Interviewer: The target is an SMI1/KNR4 family protein from Gammaproteobacteria, possibly a single domain of it: MKNSTNPIQSKWINNQLIGLDLVFEPSGLIRFIDIDFINNPKLIHSYQKEYFLSYKGETTFDNLLQNDDDLWSEIQINNKILIDDKYILFCGEGEMGSDGFIVKTDINNNILWFLYSTNSNPFVSIERKENIVYFQSTLNFHITLDLINNDIFILNQDIITK

The starting design is a 94-residue minibinder: RIPEEIRVGDERLRLVRDLGDAVEYRLDDGRRLLARGARGLFDPRRRRSVLFILYDDDGNRIYEGRDRKADPEDALERVFRRARAERRVERIRQ

This is the structural model for those sequences.
Amino acid sequence: MKNSTNPIQSKWINNQLIGLDLVFEPSGLIRFIDIDFINNPKLIHSYQKEYFLSYKGETTFDNLLQNDDDLWSEIQINNKILIDDKYILFCGEGEMGSDGFIVKTDINNNILWFLYSTNSNPFVSIERKENIVYFQSTLNFHITLDLINNDIFILNQDIITK
Amino acid sequence: RIPEEIRVGDERLRLVRDLGDAVEYRLDDGRRLLARGARGLFDPRRRRSVLFILYDDDGNRIYEGRDRKADPEDALERVFRRARAERRVERIRQ
């Protein structure tokens, strides 16, 4: 991938990402996402939220960009881990208080993939267990990444009253 | 304390209502901005998150977002920038 003309890479180096609800893939494919919640009355104490991720269509980065500076969000990295001496996973927050992000790079800090959400709140910790990586939001959920097949899921945290 | 007028880039916001914990501004094009928790935005000693809701001139909600990093002009600039970007995404998805 040519990263010298790739605006995502140059913005990443300057602590910026596209600040919209999406997943960016190295091919230039963008999948729009939504991380949202419903109140789950089966959970203890009403107001317990059940978070979910849904896909809302796709586009390409070239189609989205069209010389628009409104896309970019300042970010702050909250944590990172090295995976198998091959990849670095980062997580953190954006310029709005409900923003959160996850980034995967090679060991030279070249972006391979990222997820940004305007509704996830910050991601603050990363924990790997075997082939699953858990990214903890400041809300009561994780995003999980399966290192074998690259699937992502939301894992909700239940409240136990007794 | 609550400004009667705020200018953010090309946007001019005029105070319409002070509702105590929330304030409402009107933009020149008829849009309205509701800022809930606005005391935290304009009083640095009470820095709390502010919920921003933007309505079009027909009263439809077209943006909602929360900001906890509140320098007032910077916060409003981020809100309007994000709202413009989300509107573009909506047009692309149509």

Where do they meet?

Designer: Mostly along the binder's second helix, whose arginines pair with the target's Asp68, Asp70, Glu95 and Asp99. Farther along, that helix rests against the target's Leu20, Phe32 and Leu64. The binder's sixth strand adds a backbone hydrogen bond between its Arg66 and the target's Gly97. All structures and binding changes here are a model's predictions, not observations. Each variant alters the binder and is compared with the reference, the best design so far.

Interviewer: Is the effect of E86D with I92V on affinity positive, negative or null?

Designer: Strongly negative in the prediction, with no reliable docking. Binder Glu86 sits near the target's Asp21, and aspartate keeps that like charge. Valine shortens Ile92, which touches the target's Thr59 and Leu64. Neither change can be blamed alone.

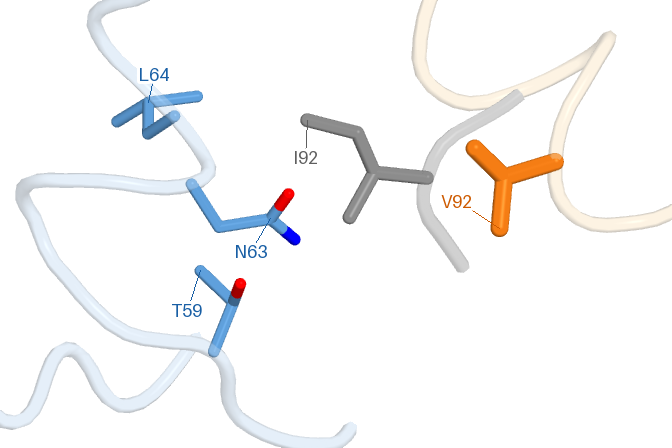
I92V overlaid on the reference pose near target Thr59, Asn63 and Leu64, with the old side chain gray, the new one orange and target residues blue. In every panel, a dashed line is a polar contact in that particular model; some don't hold up in repeat predictions, and the text doesn't count them.

Interviewer: Is R84K with R88K deleterious to binding?

Designer: No, it is predicted to be neutral, so the reference stays. These helix arginines form salt bridges with the target's Asp70 and Asp68. Lys84 makes little contact, but Lys88 pairs with the target's Asp69, and binder Arg81 picks up Asp70. The acidic patch seems to accept several arrangements of positive charge.

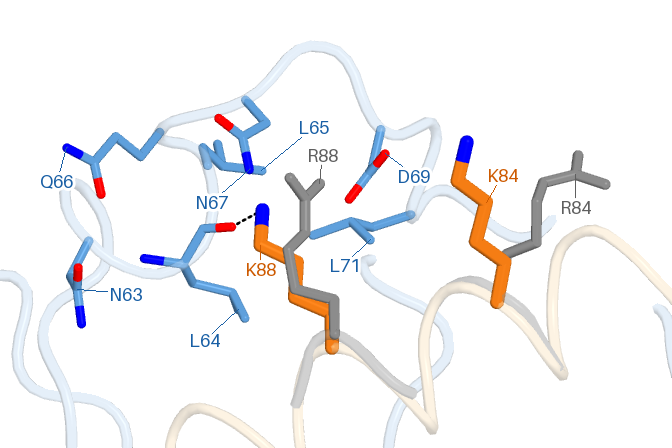
R84K and R88K with target Leu64, Asp69 and Leu71.

Interviewer: How does R81H with A85L stack up against the reference?

Designer: Behind it in predicted binding, and its placement is uncertain. Binder Arg81 lies against the target's Asp70 and pairs with Glu95, which a shorter, mostly uncharged histidine would struggle to do. Leucine also adds bulk where Ala85 meets the target's Leu20 and Asp70.

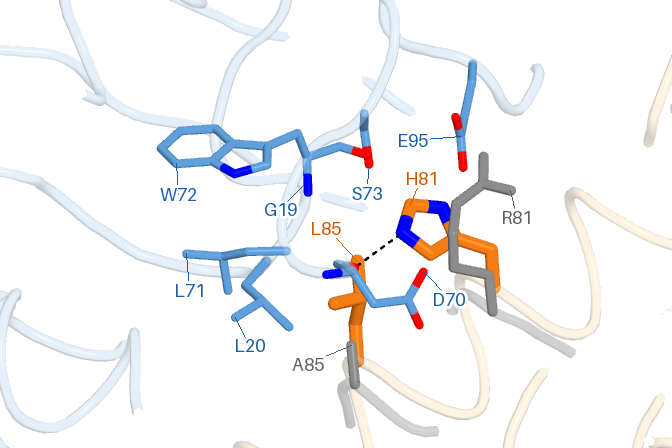
R81H and A85L with target Leu20, Asp70 and Glu95.

Interviewer: Do R68Y and E86M make the binder bind better?

Designer: Yes, predicted binding goes up, and this becomes the reference. Tyr68, in a binder loop, touches the target's Gly97 just as arginine does. Met86 removes the negative charge near the target's Asp21 and settles against Thr118. Relief of that repulsion is a plausible reason, though the two changes aren't tested apart.

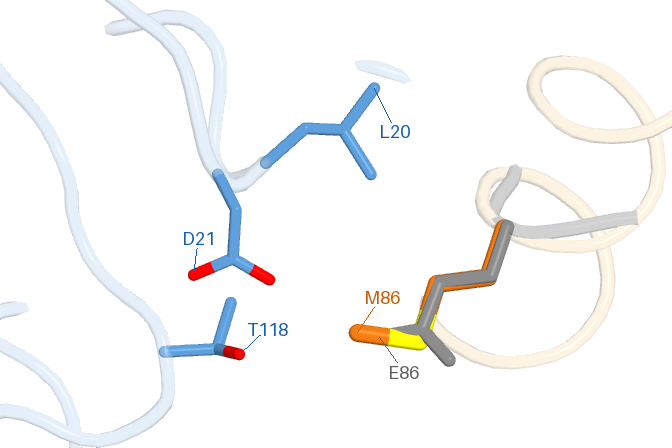
E86M with target Leu20, Asp21 and Thr118.

Interviewer: Should Y68L with R82T go into affinity maturation?

Designer: Optional; predicted binding seems unaffected, and the reference stands. Leu68 lets go of the target's Gly97, while Thr82 gives up the arginine's salt bridge to Asp99 and hydrogen bond to the Gly19 backbone. New contacts may compensate: binder Phe52 meets the target's Met96, and binder Arg66 bonds to Ser98.

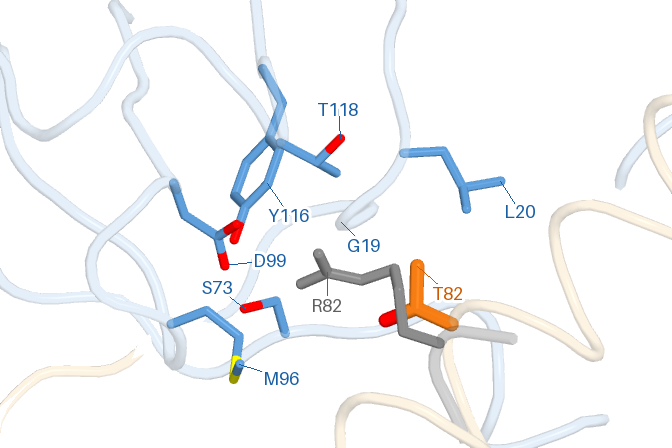
R82T with target Gly19, Leu20, Asp99 and Thr118.

Interviewer: What effect do Y63F and R66K have on affinity?

Designer: Essentially null in the model, so neither is kept. Both sit in the sixth strand. Phe63 lies more closely against the target's Met96 than the tyrosine does. Lys66 keeps the hydrogen bond to the target's Gly97, which makes sense for a bond between backbones.

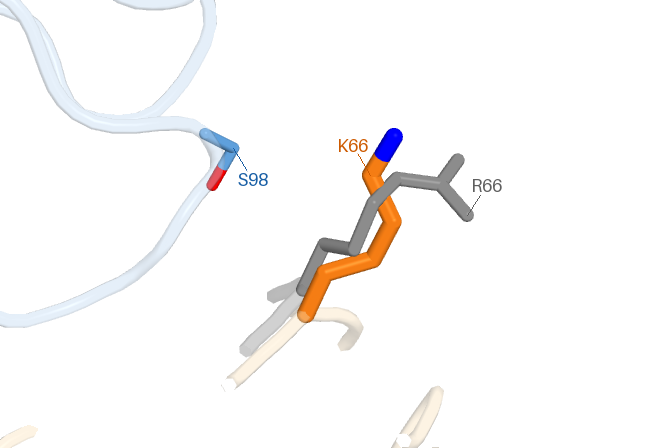
R66K beside target Ser98.

Interviewer: Does A85L with I92V harm binding?

Designer: Yes, it is predicted to be deleterious. Leu85 extends the alanine's contact with the target's Asp70 to Leu20 and Leu71, but binder Arg84 no longer lies against Asp70. Val92 loses the isoleucine's contact with the target's Leu64. Leucine may crowd the helix, although this pairing can't establish that.

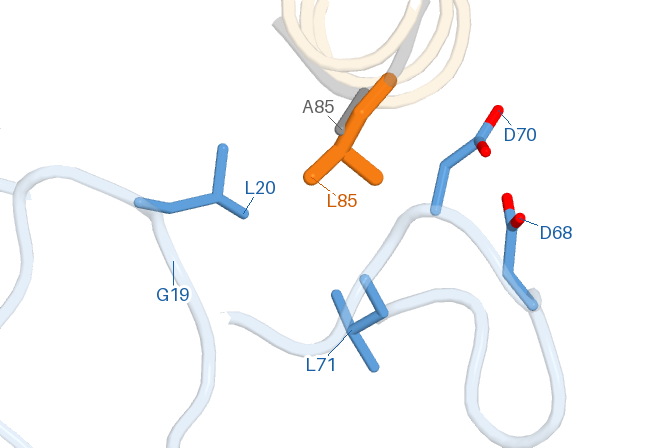
A85L with target Leu20, Asp70 and Leu71.

Interviewer: How does R82K with R93Q compare with the reference?

Designer: Ahead of it in predicted binding, so it takes over. Lys82 keeps the arginine's bonds to the target's Gly19 and Asp99, adding a salt bridge to Glu95 and a hydrogen bond to Ser73. Lysine may fit better among these polar groups. Near the helix's end, Gln93 preserves the contact with the target's Phe32 and the bond to the Lys56 backbone. Binder Arg81 also gains a bond to the target's Trp72 backbone.

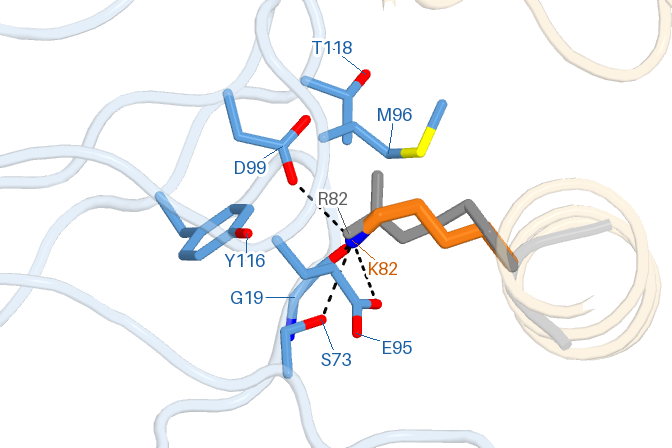
R82K with target Gly19, Ser73, Glu95 and Asp99.

Interviewer: Do R81F and R84I improve binding?

Designer: No, predicted binding is far worse, and the model finds no dependable arrangement. Binder Arg81 and Arg84 pair with the target's Glu95 and Asp70. Hydrophobic replacements can't form those salt bridges and would probably leave the acids poorly partnered.

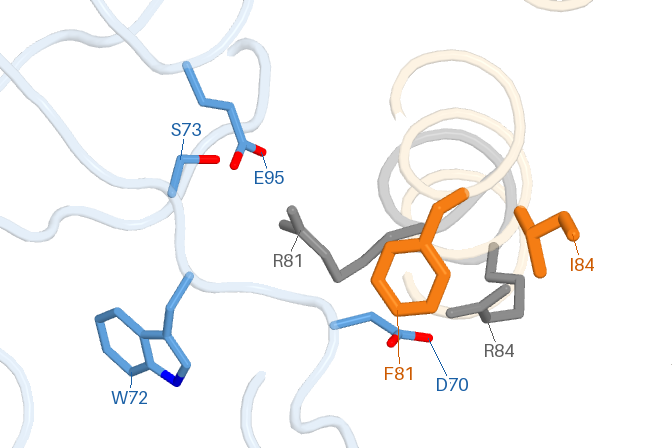
R81F and R84I overlaid on the reference pose, with target Asp70, Trp72 and Glu95.

Interviewer: Do K82Y and I92S belong in affinity maturation?

Designer: Yes; they seem to boost binding in the prediction, and both carry forward. Tyr82 trades the lysine's salt bridges for packing against the target's Leu20, Asp21 and Thr118, plus a hydrogen bond to Asp21. A ring tipped with a hydroxyl suits that mixed surface. Binder Arg78 now holds the target's Gly19 and Asp99, and binder Glu64 and Asp67 gain hydrogen bonds to Asn119 and Gly97. Ser92 loses the isoleucine's contacts with the target's Thr59, Asn63 and Leu64, so those appear dispensable here.

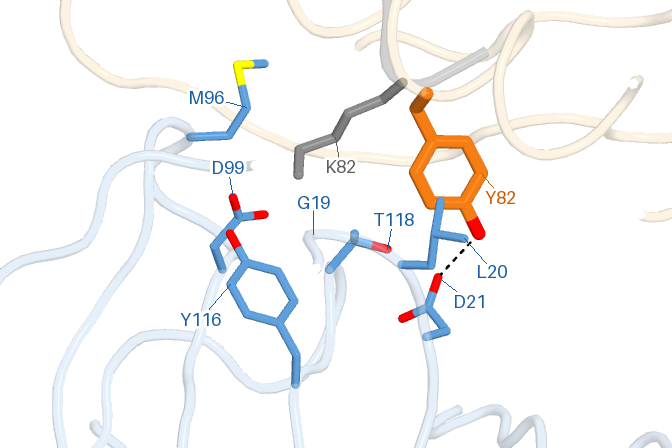
K82Y with target Leu20, Asp21 and Thr118.

Interviewer: Is the effect of G65Y with Q93H positive, negative or null?

Designer: Predicted to be sharply negative, with no trustworthy complex. Binder Gly65, in the sixth strand, skims the target's Ser98, Thr118 and Asn119, where a tyrosine may not fit. Histidine could also disturb the bond that Gln93 now makes to the target's Glu58 backbone.

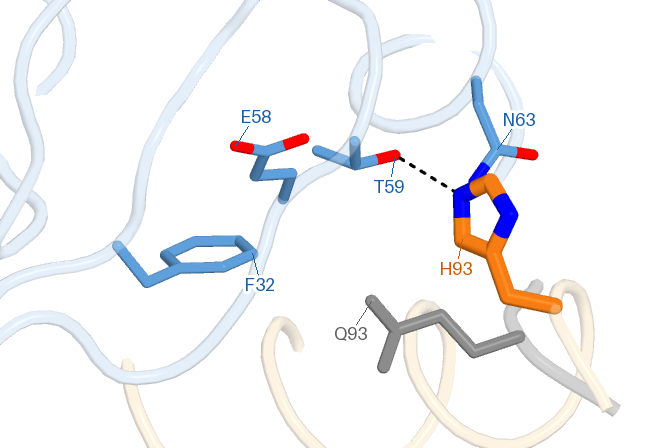
Q93H with target Phe32, Glu58 and Thr59.

Interviewer: Is V79F with R88F deleterious?

Designer: Yes, severely so in the model, which can't place the binder with confidence. Binder Arg88 bridges the target's Asp68 and Asp70, and phenylalanine, unlike the earlier lysine, offers them no charge. Val79 only brushes the target's Met96, and a ring there might disturb the helix's packing.

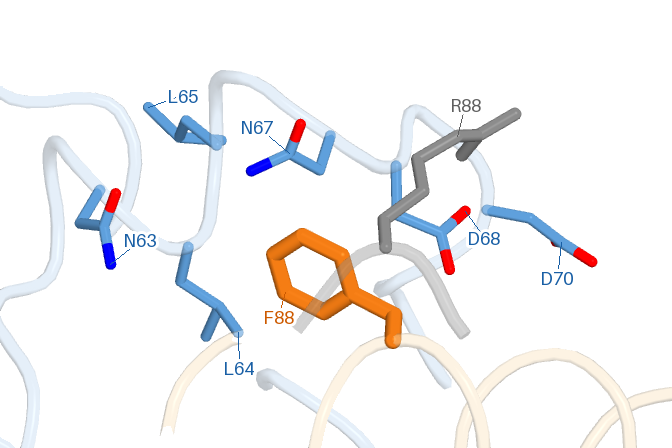
R88F with target Leu64, Asp68 and Asp70.

Interviewer: Where does G65Q with A75I stand against the reference?

Designer: Behind it in predicted binding, and the binder shifts. Gln65 finds no lasting partner, while Ile75 loses most of the alanine's contact with the target's Met96. The strand's hydrogen bonds to the target's Asn119 and Gly97 break, and binder Arg66 pairs with Asp34 and Asp36 instead. Larger side chains may keep this region from sitting close.

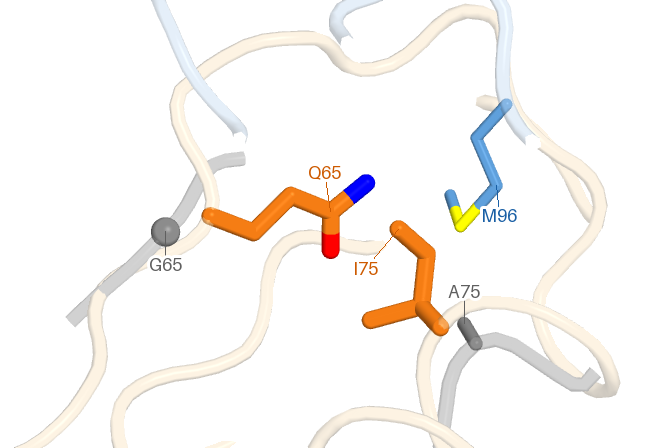
G65Q and A75I with target Met96, the reference binder overlaid on the variant's pose.

Interviewer: Do V79G and R81Q make it bind better?

Designer: No, it is predicted to bind much worse, with no settled orientation. Gln81 is polar but lacks the arginine's charge for the target's Glu95. Gly79 removes a side chain that grazes the target's Met96, and glycine tends to destabilize helices. Either could matter.

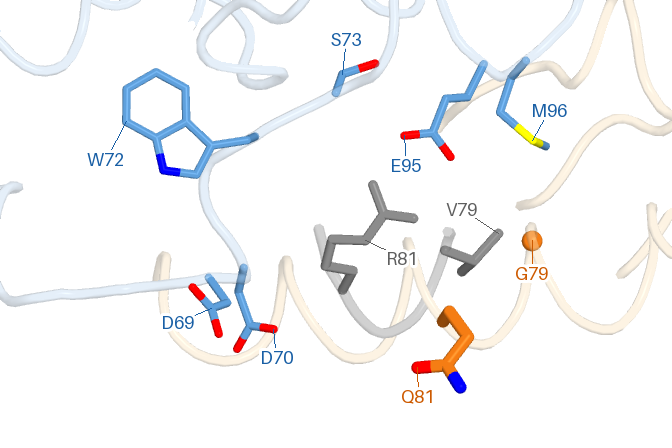
V79G and R81Q overlaid on the reference pose, with target Asp70, Glu95 and Met96.

Interviewer: Should Y82F with R84H go into affinity maturation?

Designer: No; the pair seems to undermine predicted binding badly, leaving no credible docking. Phe82 lacks the hydroxyl that bonds to the target's Asp21, and His84 is unlikely to keep the salt bridge to Asp70. Earlier designs manage without each interaction, so the size of the loss isn't fully explained.

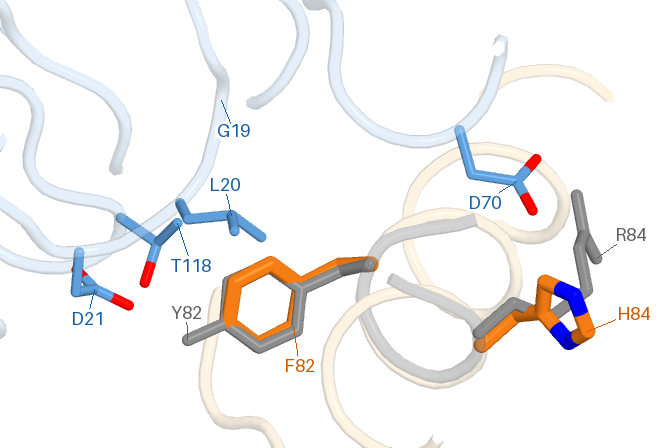
Y82F and R84H overlaid on the reference pose, with target Leu20, Asp21 and Asp70.

Interviewer: What is the effect of E64D with R78F on affinity?

Designer: Strongly negative as modelled, without a reliable complex. Binder Arg78 pairs with the target's Asp99 and hydrogen-bonds to Tyr116 and the Gly19 backbone, none of which phenylalanine can do. That looks the likelier cause, though shortening Glu64 might also unsettle its hydrogen bond to the target's Asn119.

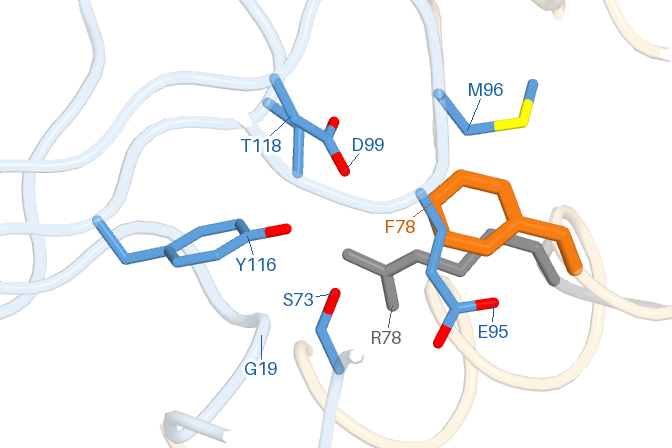
R78F overlaid on the reference pose, with target Gly19, Asp99 and Tyr116.

Interviewer: Which design is best overall?

Designer: The one carrying R68Y, R82Y, E86M, I92S and R93Q. Its predicted binding is far better than the starting design's, and its interface is modelled with confidence. Its sequence is: RIPEEIRVGDERLRLVRDLGDAVEYRLDDGRRLLARGARGLFDPRRRRSVLFILYDDDGNRIYEGRDYKADPEDALERVFRYARAMRRVERSQQ

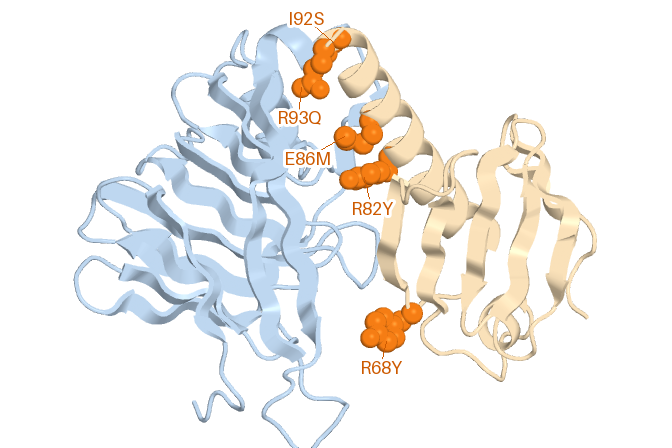
The final complex, with the target pale blue, the binder pale orange and side chains that differ from the start as orange spheres.

Interviewer: So what does this target want from a binder?

Designer: The predictions favor a helix with long, positive side chains facing the target's acids: Arg78 for Asp99, Arg81 for Glu95, and Arg84 and Arg88 for Asp70 and Asp68. Lysine is tolerated at 84 and 88 in the starting design, but every variant with an uncharged residue at one of these four positions fares worse.

Near the target's Leu20 and Asp21, they favor tyrosine at binder position 82, though it accepts other residues, and methionine over an acid at 86. Position 92 needs no large hydrophobic group. The binder's strand from Glu64 to Asp67 should stay close enough to hydrogen-bond with the target's Gly97, Ser98 and Asn119, with binder Phe52 and Ala75 against Met96. Since the changes come in pairs, each preference is an inference, but the predictions argue against removing the helix's positive charges or adding bulk at Gly65, Ala75 and Ala85.